The target is a bacterial stress-response A/B barrel domain-containing protein.

Target sequence: MIRHIVMWKLKESAEGSSKIENAKKIKSELEALKSVIDEIEEIEVGINSSYAPDGNFDAVLSMTCSDFDALKRYAAHPAHQEIVQFMKKIVESRSAVDFEV

Starting minibinder sequence: GLDNESFETFEEAEDQIFYLPLYDDSYMDLDDEDLEEFLRLMRLAVALHENDASPREQRRFIREFKRFLRRARRARRARQ

Computed backbone of the complex, before any changes:
């Protein structure tokens, strides 16, 4: 199993919405992929707590799939790619790690 | 990043095109048109892999991806 972790720092405002509104939107849309993309074993988006330090990233994805070929199919899936096009407009920076579980 | 054209086989090209969106922020610098083409090439790579593409189809993909990378680099330099 491969776990795909992505953290984002979001623009303070973009696409007519605040950072927190955009974080909630990508959480909703990414988690909804569970019912659309067969490769997804587990998926969750966390949003940085208002109680957390100001310097933290704003949101984190945890997605688990079977192997790197499954990760590639996830990355290229049209439903995921629609979200990527939106994310390009709202993201300031991105970091990722993939590891075996 | 967008500068790596060292791949010569389909397997190498596939590894490179998926490395960018998974581990590299440079794809976020693409304009909307180049992002659409990049996403299309990713879908094509998966389709070619899953359908055991012919050597001719593989060579075509390699050429298209290298052409894309050259265009994307020119567009980025023009914005500087």
């Amino acid at each position: 199993m491969i776990r795909h972790i992505v953290m984002w720092k979001l623009k303070e405002s973009a696409e007519g919405s605040s950072k927190i509104e955009n974080a909630k939107k990508i959480k909703s849309e990414l988690e909804a992929l569970k019912s659309v993309i067969d490769e997804i074993e587990e998926i969750e988006v966390g949003i940085n707590s208002s109680y957390a330090p100001d310097g933290n990233f704003d949101a984190v994805l945890s997605m688990t799939c079977s192997d790197f070929d499954a990760l590639k199919r996830y990355a290229a899936h049209p439903a995921h790619q629609e979200i990527v096009q939106f994310m390009k407009k709202i993201v300031e920076s991105r970091s990722a790690v993939d590891f075996e579980v | 990043g967008l500068d790596n054209e060292s791949f010569e086989t389909f397997e190498e090209a596939e590894d490179q095109i998926f490395y960018l969106p998974l581990y590299d922020d440079s794809y976020m610098d693409l304009d909307d048109e180049d992002l659409e083409e990049f996403l299309r090439l990713m879908r094509l790579a998966v389709a070619l892999h899953e359908n055991d593409a012919s050597p001719r189809e593989q060579r075509r993909f390699i050429r298209e991806f290298k052409r894309f990378l050259r265009r994307a680099r020119r567009a980025r330099r023009a914005r500087q």

All structures and binding effects described here are computed, not measured.

## Candidate 1: Asp24→Gly

The binder's Asp24 becomes glycine, and predicted affinity is higher than for the starting design. This loop residue only grazes the target's Arg94 in either form. Elsewhere, binder Val46 replaces binder Met42 against target Ala76. Glycine may let the loop settle more comfortably, but the contacts do not clearly explain the gain. The substitution is carried forward.

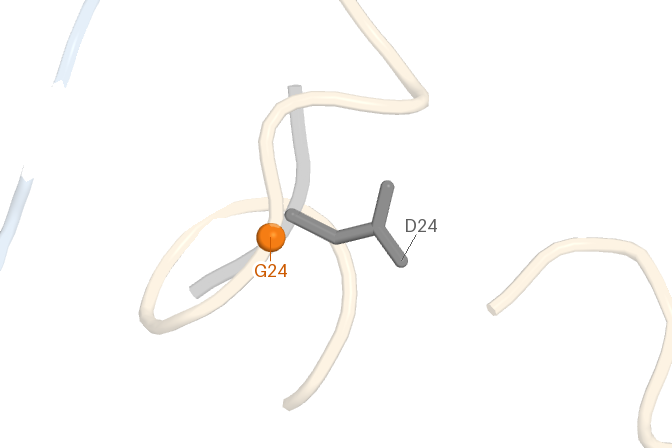
Asp24→Gly, with the old side chain in gray and the new residue in orange; target residues, blue in close-ups, are too distant to be drawn here. The close-ups each come from a single predicted structure, whose polar contacts are dashed; only those that persist from model to model count as bonds in the text.

## Candidate 2: Leu35→Phe

With Leu35→Phe in the binder's third helix, the candidate ranks about level with the best design so far. Leucine rests against the target's Gln85 and Lys88, and the larger ring also reaches Val84. Some packing appears elsewhere, but the salt bridge from binder Asp32 to target Lys88 disappears, so gains and losses may cancel. Leu35 stays.

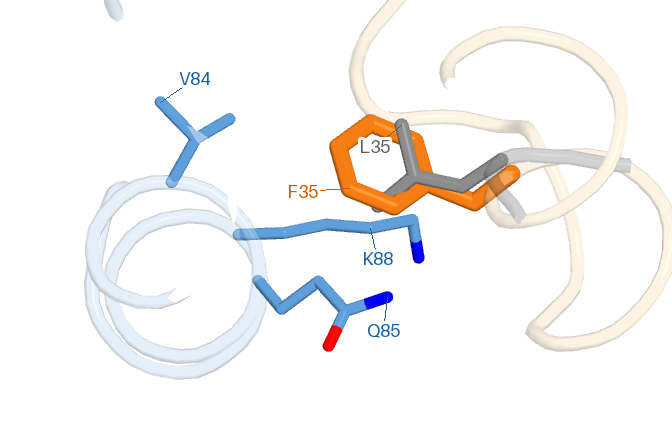
Leu35→Phe, shown with target Val84, Gln85 and Lys88.

## Candidate 3: Tyr27→Trp

Tyr27→Trp, in the binder's second helix, leaves computed binding essentially unchanged. Tyrosine lies against the target's Val84 and Arg94, whereas tryptophan keeps only Val84. The bigger ring finds no new partner and is not adopted.

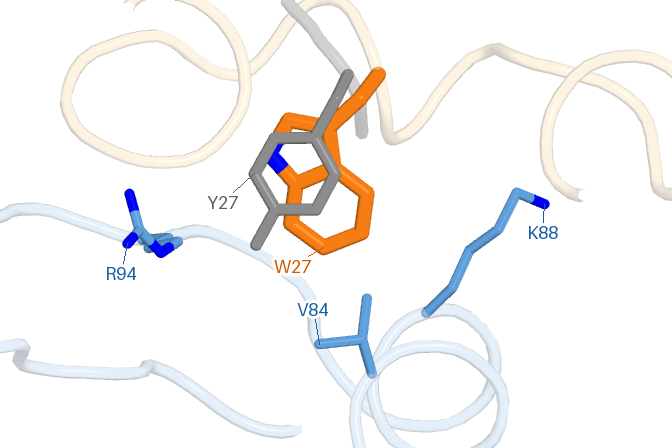
Tyr27→Trp, shown with target Val84, Lys88 and Arg94.

## Candidate 4: Leu35→Asn

Changing the binder's Leu35 to asparagine puts the candidate far behind in the prediction. Asparagine still touches the target's Lys88, but trades packing against Gln85 for a hydrogen bond. Glutamine and lysine have polar tips on hydrocarbon stems, and covering those stems is probably worth more than a hydrogen bond that water could also supply. Leucine is retained.

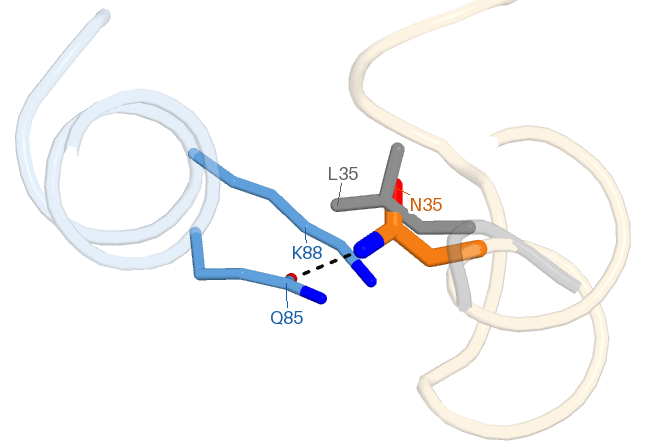
Leu35→Asn beside target Gln85 and Lys88.

## Candidate 5: Arg43→Gly

With Arg43→Gly in its third helix, the binder is predicted to bind more weakly. Arginine lies along the target's Gln81 and hydrogen-bonds to it, while glycine hardly reaches Gln81 or Ala76. Losing that hold is the likely cost, and glycine's flexibility may also loosen the helix. Arg43 stays.

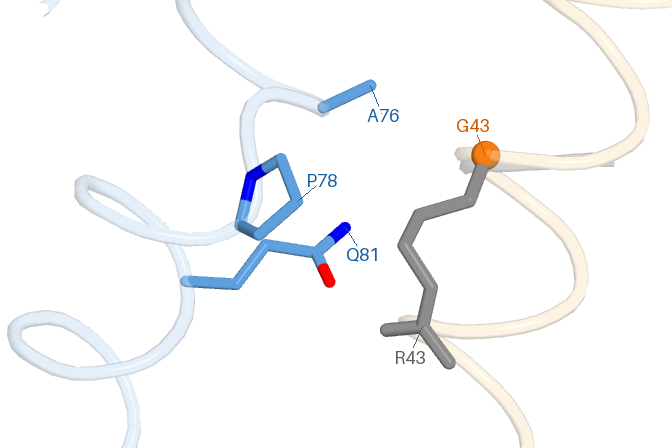
Arg43→Gly, shown with target Ala76, Pro78 and Gln81.

## Candidate 6: Glu50→Asp

Glu50→Asp, farther along the binder's third helix, makes no real difference to the ranking. Glutamate only brushes the target's Arg73, and the shorter aspartate forms a salt bridge with it. Pairing charges means giving up some of their contact with water, which may offset the attraction. The substitution is set aside.

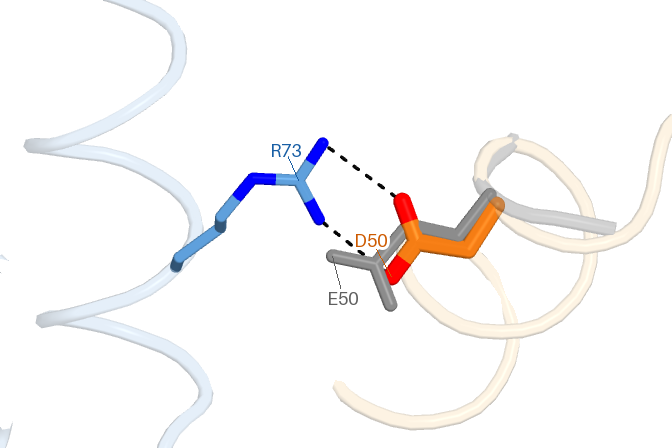
Glu50→Asp beside target Arg73.

## Candidate 7: Met28→Leu

Predicted affinity holds steady after Met28→Leu in the binder's second helix. Both side chains sit against the target's Val91, suggesting that either hydrophobic shape serves. New packing between binder Glu50 and target Arg73 brings no evident benefit, and Met28 remains.

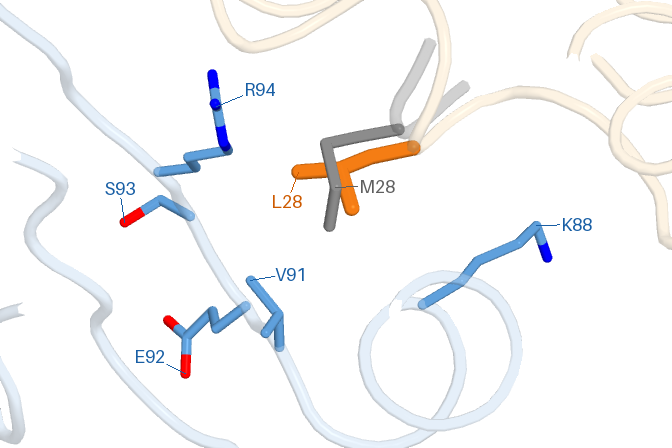
Met28→Leu, with target residues including Lys88, Val91 and Arg94.

## Candidate 8: Leu22→Phe

Leu22→Phe, in the binder's first helix, comes out about even with the best design so far. Leucine contacts the target's helical Leu71, while phenylalanine instead meets the strand residues His4, Ala96 and Asp98. Binder Val46 also picks up target Lys72. The ring seems to exchange one patch for another of similar value, and leucine is kept.

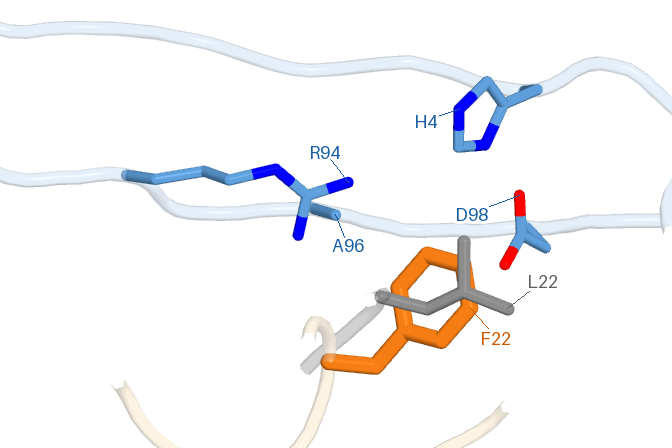
Leu22→Phe, with the old binder laid onto the new pose, near target His4, Arg94, Ala96 and Asp98.

## Candidate 9: Pro21→Phe

With Pro21→Phe in the binder's first helix, computed binding goes up sharply. Proline offers only a backbone hydrogen bond to the target's Arg94. Phenylalanine preserves that bond and lays its ring against target Ala75, His80 and Val84, apparently covering a largely nonpolar patch that proline cannot reach. Burying such surface away from water generally favors association.

Elsewhere, binder Met42 regains target Ala76, and binder Asp32 loses its salt bridge to target Lys88. This candidate becomes the best design so far.

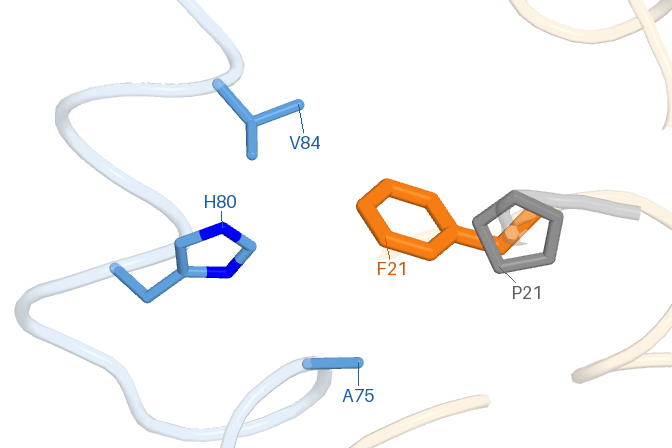
Pro21→Phe, shown with target Ala75, His80 and Val84.

## Candidate 10: Glu36→Asp

Glu36→Asp, in the binder's third helix, neither raises nor lowers predicted affinity appreciably. A glancing contact with the target's Gln85 becomes a hydrogen bond. As with the salt bridge at binder position 50, competition from water may leave little net gain. Glu36 stays.

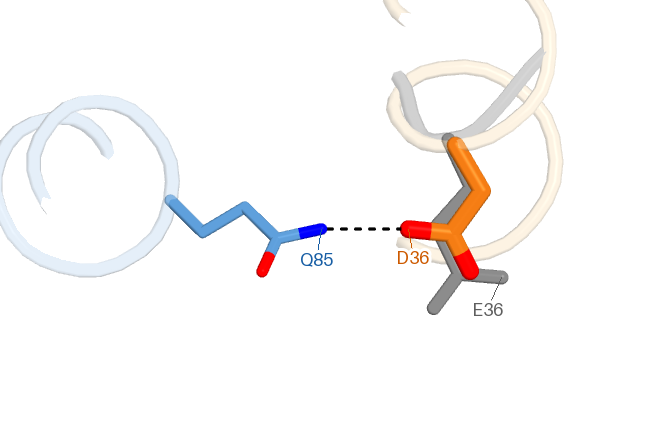
Glu36→Asp beside target Gln85.

## Candidate 11: Met42→Asn

The candidate carrying Met42→Asn, in the binder's third helix, ranks far lower. Methionine covers the target's Ala75 and Ala76, whereas the short, polar asparagine only skims Ala76 and Gln81. The binder's aromatic residues shift too: Phe18 leaves those alanines and gains target Leu71, and Phe21 loses target His80.

New contacts from binder Glu14 and Val46 to target Lys72 do not compensate. Methionine probably supports a whole hydrophobic cluster as well as making its own contacts, and it is retained.

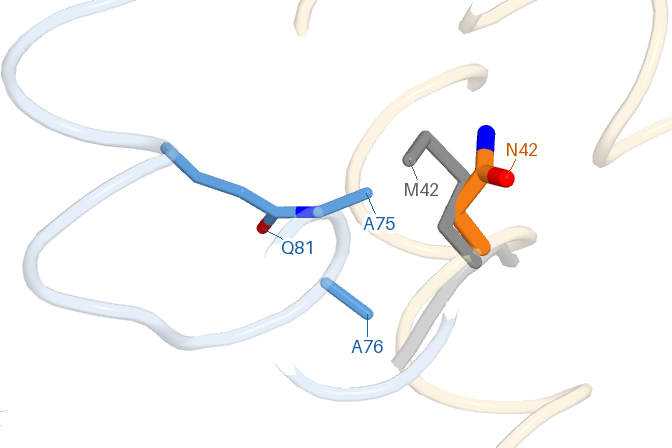
Met42→Asn, shown with target Ala75, Ala76 and Gln81.

## Candidate 12: Tyr27→Trp and Leu35→Phe

Making Tyr27→Trp and Leu35→Phe together gives a binder that is predicted to bind more tightly. Tyr27, which at this stage hydrogen-bonds to the target's Arg94, gives way to a tryptophan resting on Val84 and Lys88. Phe35 keeps leucine's target partners, Gln85 and Lys88. Binder Met28 gains a backbone hydrogen bond to that same lysine, and binder Glu14 meets target Lys72.

Neither substitution helped alone, so the rings may cooperate around the lysine's long stem. However, the single substitutions were tested before Phe21 was in the binder, and that difference could also matter. Both are carried forward.

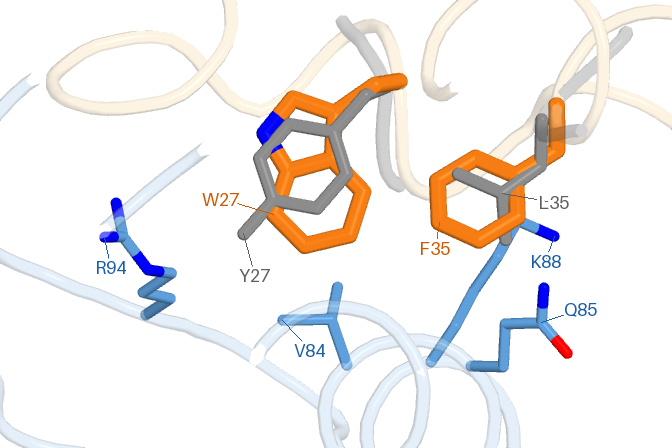
Tyr27→Trp and Leu35→Phe, shown with target Val84, Gln85, Lys88 and Arg94.

## Candidate 13: Phe35→Asp

When the binder's new Phe35 becomes aspartate, computed binding goes down. Aspartate still touches the target's Lys88 and adds a salt bridge to it, but no longer covers Gln85. The backbone hydrogen bond from binder Met28 to target Lys88 is also lost. Together with the asparagine result, this suggests that nonpolar bulk matters more here than polar pairing. Phe35 stays.

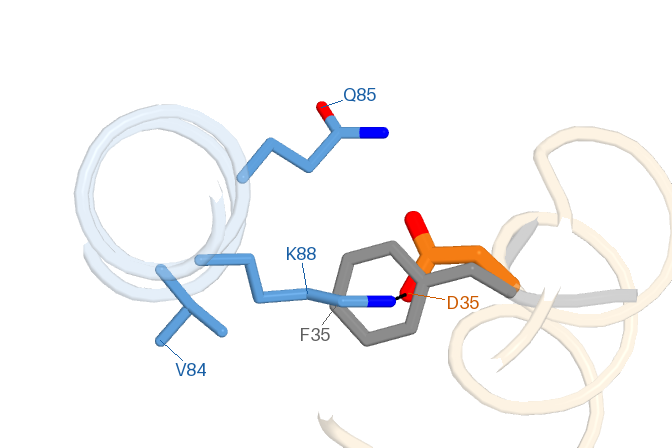
Phe35→Asp near target Val84, Gln85 and Lys88.

## Candidate 14: Glu36→Arg

Glu36→Arg reverses a charge on the binder, and the ranking scarcely moves. In the best design so far, glutamate hydrogen-bonds to the target's Gln85, while arginine finds no lasting partner on the target. Since neither gaining this bond earlier nor losing it now has much effect, it appears dispensable. Glutamate remains.

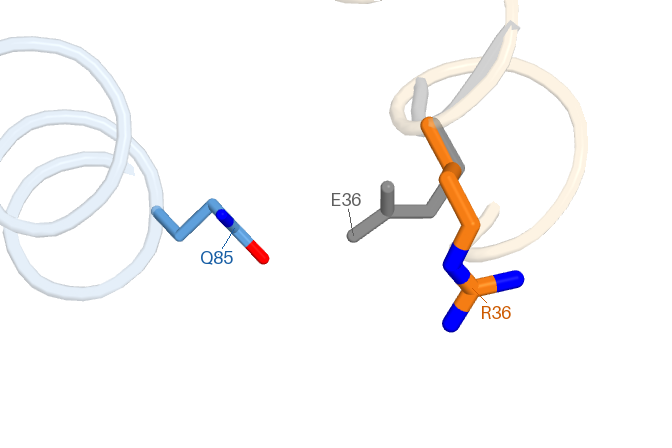
Glu36→Arg beside target Gln85.

## Candidate 15: Met28→Leu

Met28→Leu, now tested next to the binder's Trp27, gives much the same predicted affinity. Leucine preserves both the contact with the target's Val91 and the backbone hydrogen bond to Lys88, which needs no particular side chain. Target Arg94 gains a backbone hydrogen bond with binder Gly24 and packing from binder Trp27, without a clear payoff. Methionine is kept.

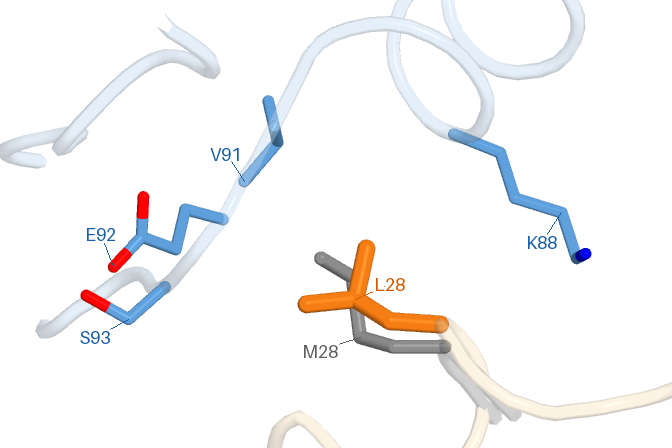
Met28→Leu, shown with target Lys88, Val91, Glu92 and Ser93.

## Candidate 16: His49→Lys

With His49→Lys in the binder's third helix, the prediction is roughly a tie. Histidine scarcely reaches the target's Asp69. Lysine forms a salt bridge with it, but also brings positive charge close to target Lys72. Attraction and repulsion may balance, even with a new salt bridge from binder Glu14 to that target lysine. His49 stays.

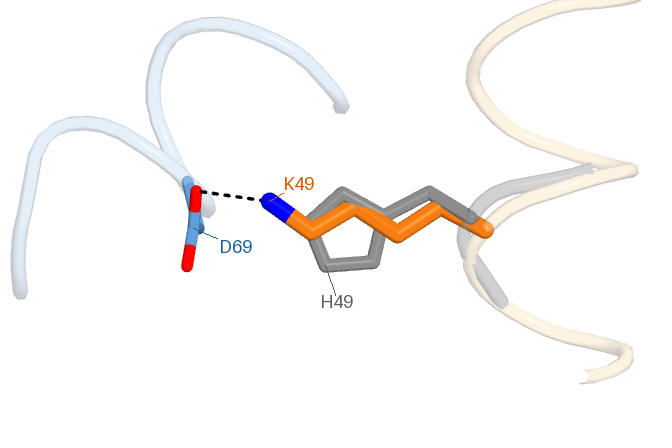
His49→Lys beside target Asp69.

## Candidate 17: Glu14→Gln

Glu14→Gln, in the binder's first helix, leaves computed binding about where it was. Glutamate leans against the target's Lys72, and neutral glutamine makes only faint contact. Binder Asp15 already forms a salt bridge with that lysine, which may make the neighboring charge unnecessary. The substitution is not adopted.

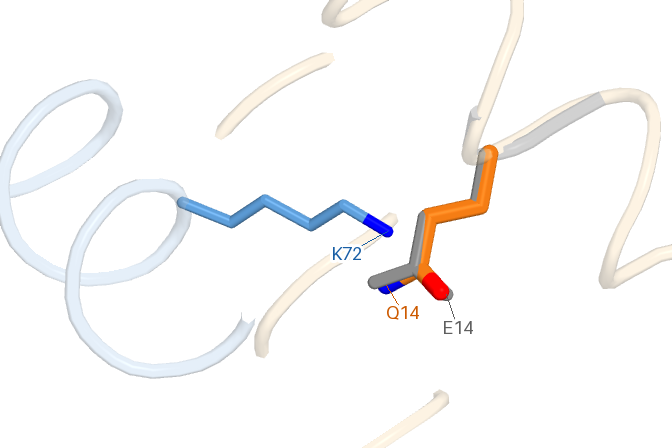
Glu14→Gln beside target Lys72.

## The final design and what the predictions favor

The best design overall is candidate 12, which carries Pro21→Phe, Asp24→Gly, Tyr27→Trp and Leu35→Phe. It ranks far higher than the starting design, and its interface is modelled with confidence.

Final sequence: GLDNESFETFEEAEDQIFYLFLYGDSWMDLDDEDFEEFLRLMRLAVALHENDASPREQRRFIREFKRFLRRARRARRARQ

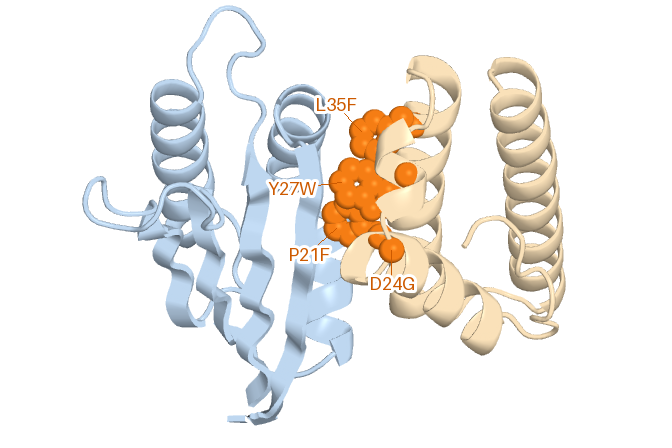
The whole final complex, with the target in pale blue, the binder in pale orange and the side chains that differ from the start as orange spheres.

The predictions chiefly favor hydrophobic coverage of the target's helical surface. The binder's Phe18, Phe21 and Met42 gather around target Ala75 and between them reach Ala76, His80 and Val84. The evidence is strongest for an aromatic ring at binder position 21 and a long nonpolar side chain at 42. Around target Lys88, the favored arrangement is binder Trp27 together with Phe35, while either methionine or leucine at binder position 28 suits target Val91.

Glycine is favored at binder loop position 24, but helical position 43 does better with arginine, which holds target Gln81. The binder's Asp15 salt bridge to target Lys72 and its Tyr23 hydrogen bond to target Asp98 appear in both the starting and final models, though their importance is untested.

The predictions argue against small polar or charged residues at binder position 35, asparagine at 42 and removal of the side chain at 43. They give little reward for adjusting charges or hydrogen bonds at binder positions 14, 36, 49 and 50. Above all, they favor keeping nonpolar packing intact, even where a polar replacement offers a new hydrogen bond or salt bridge.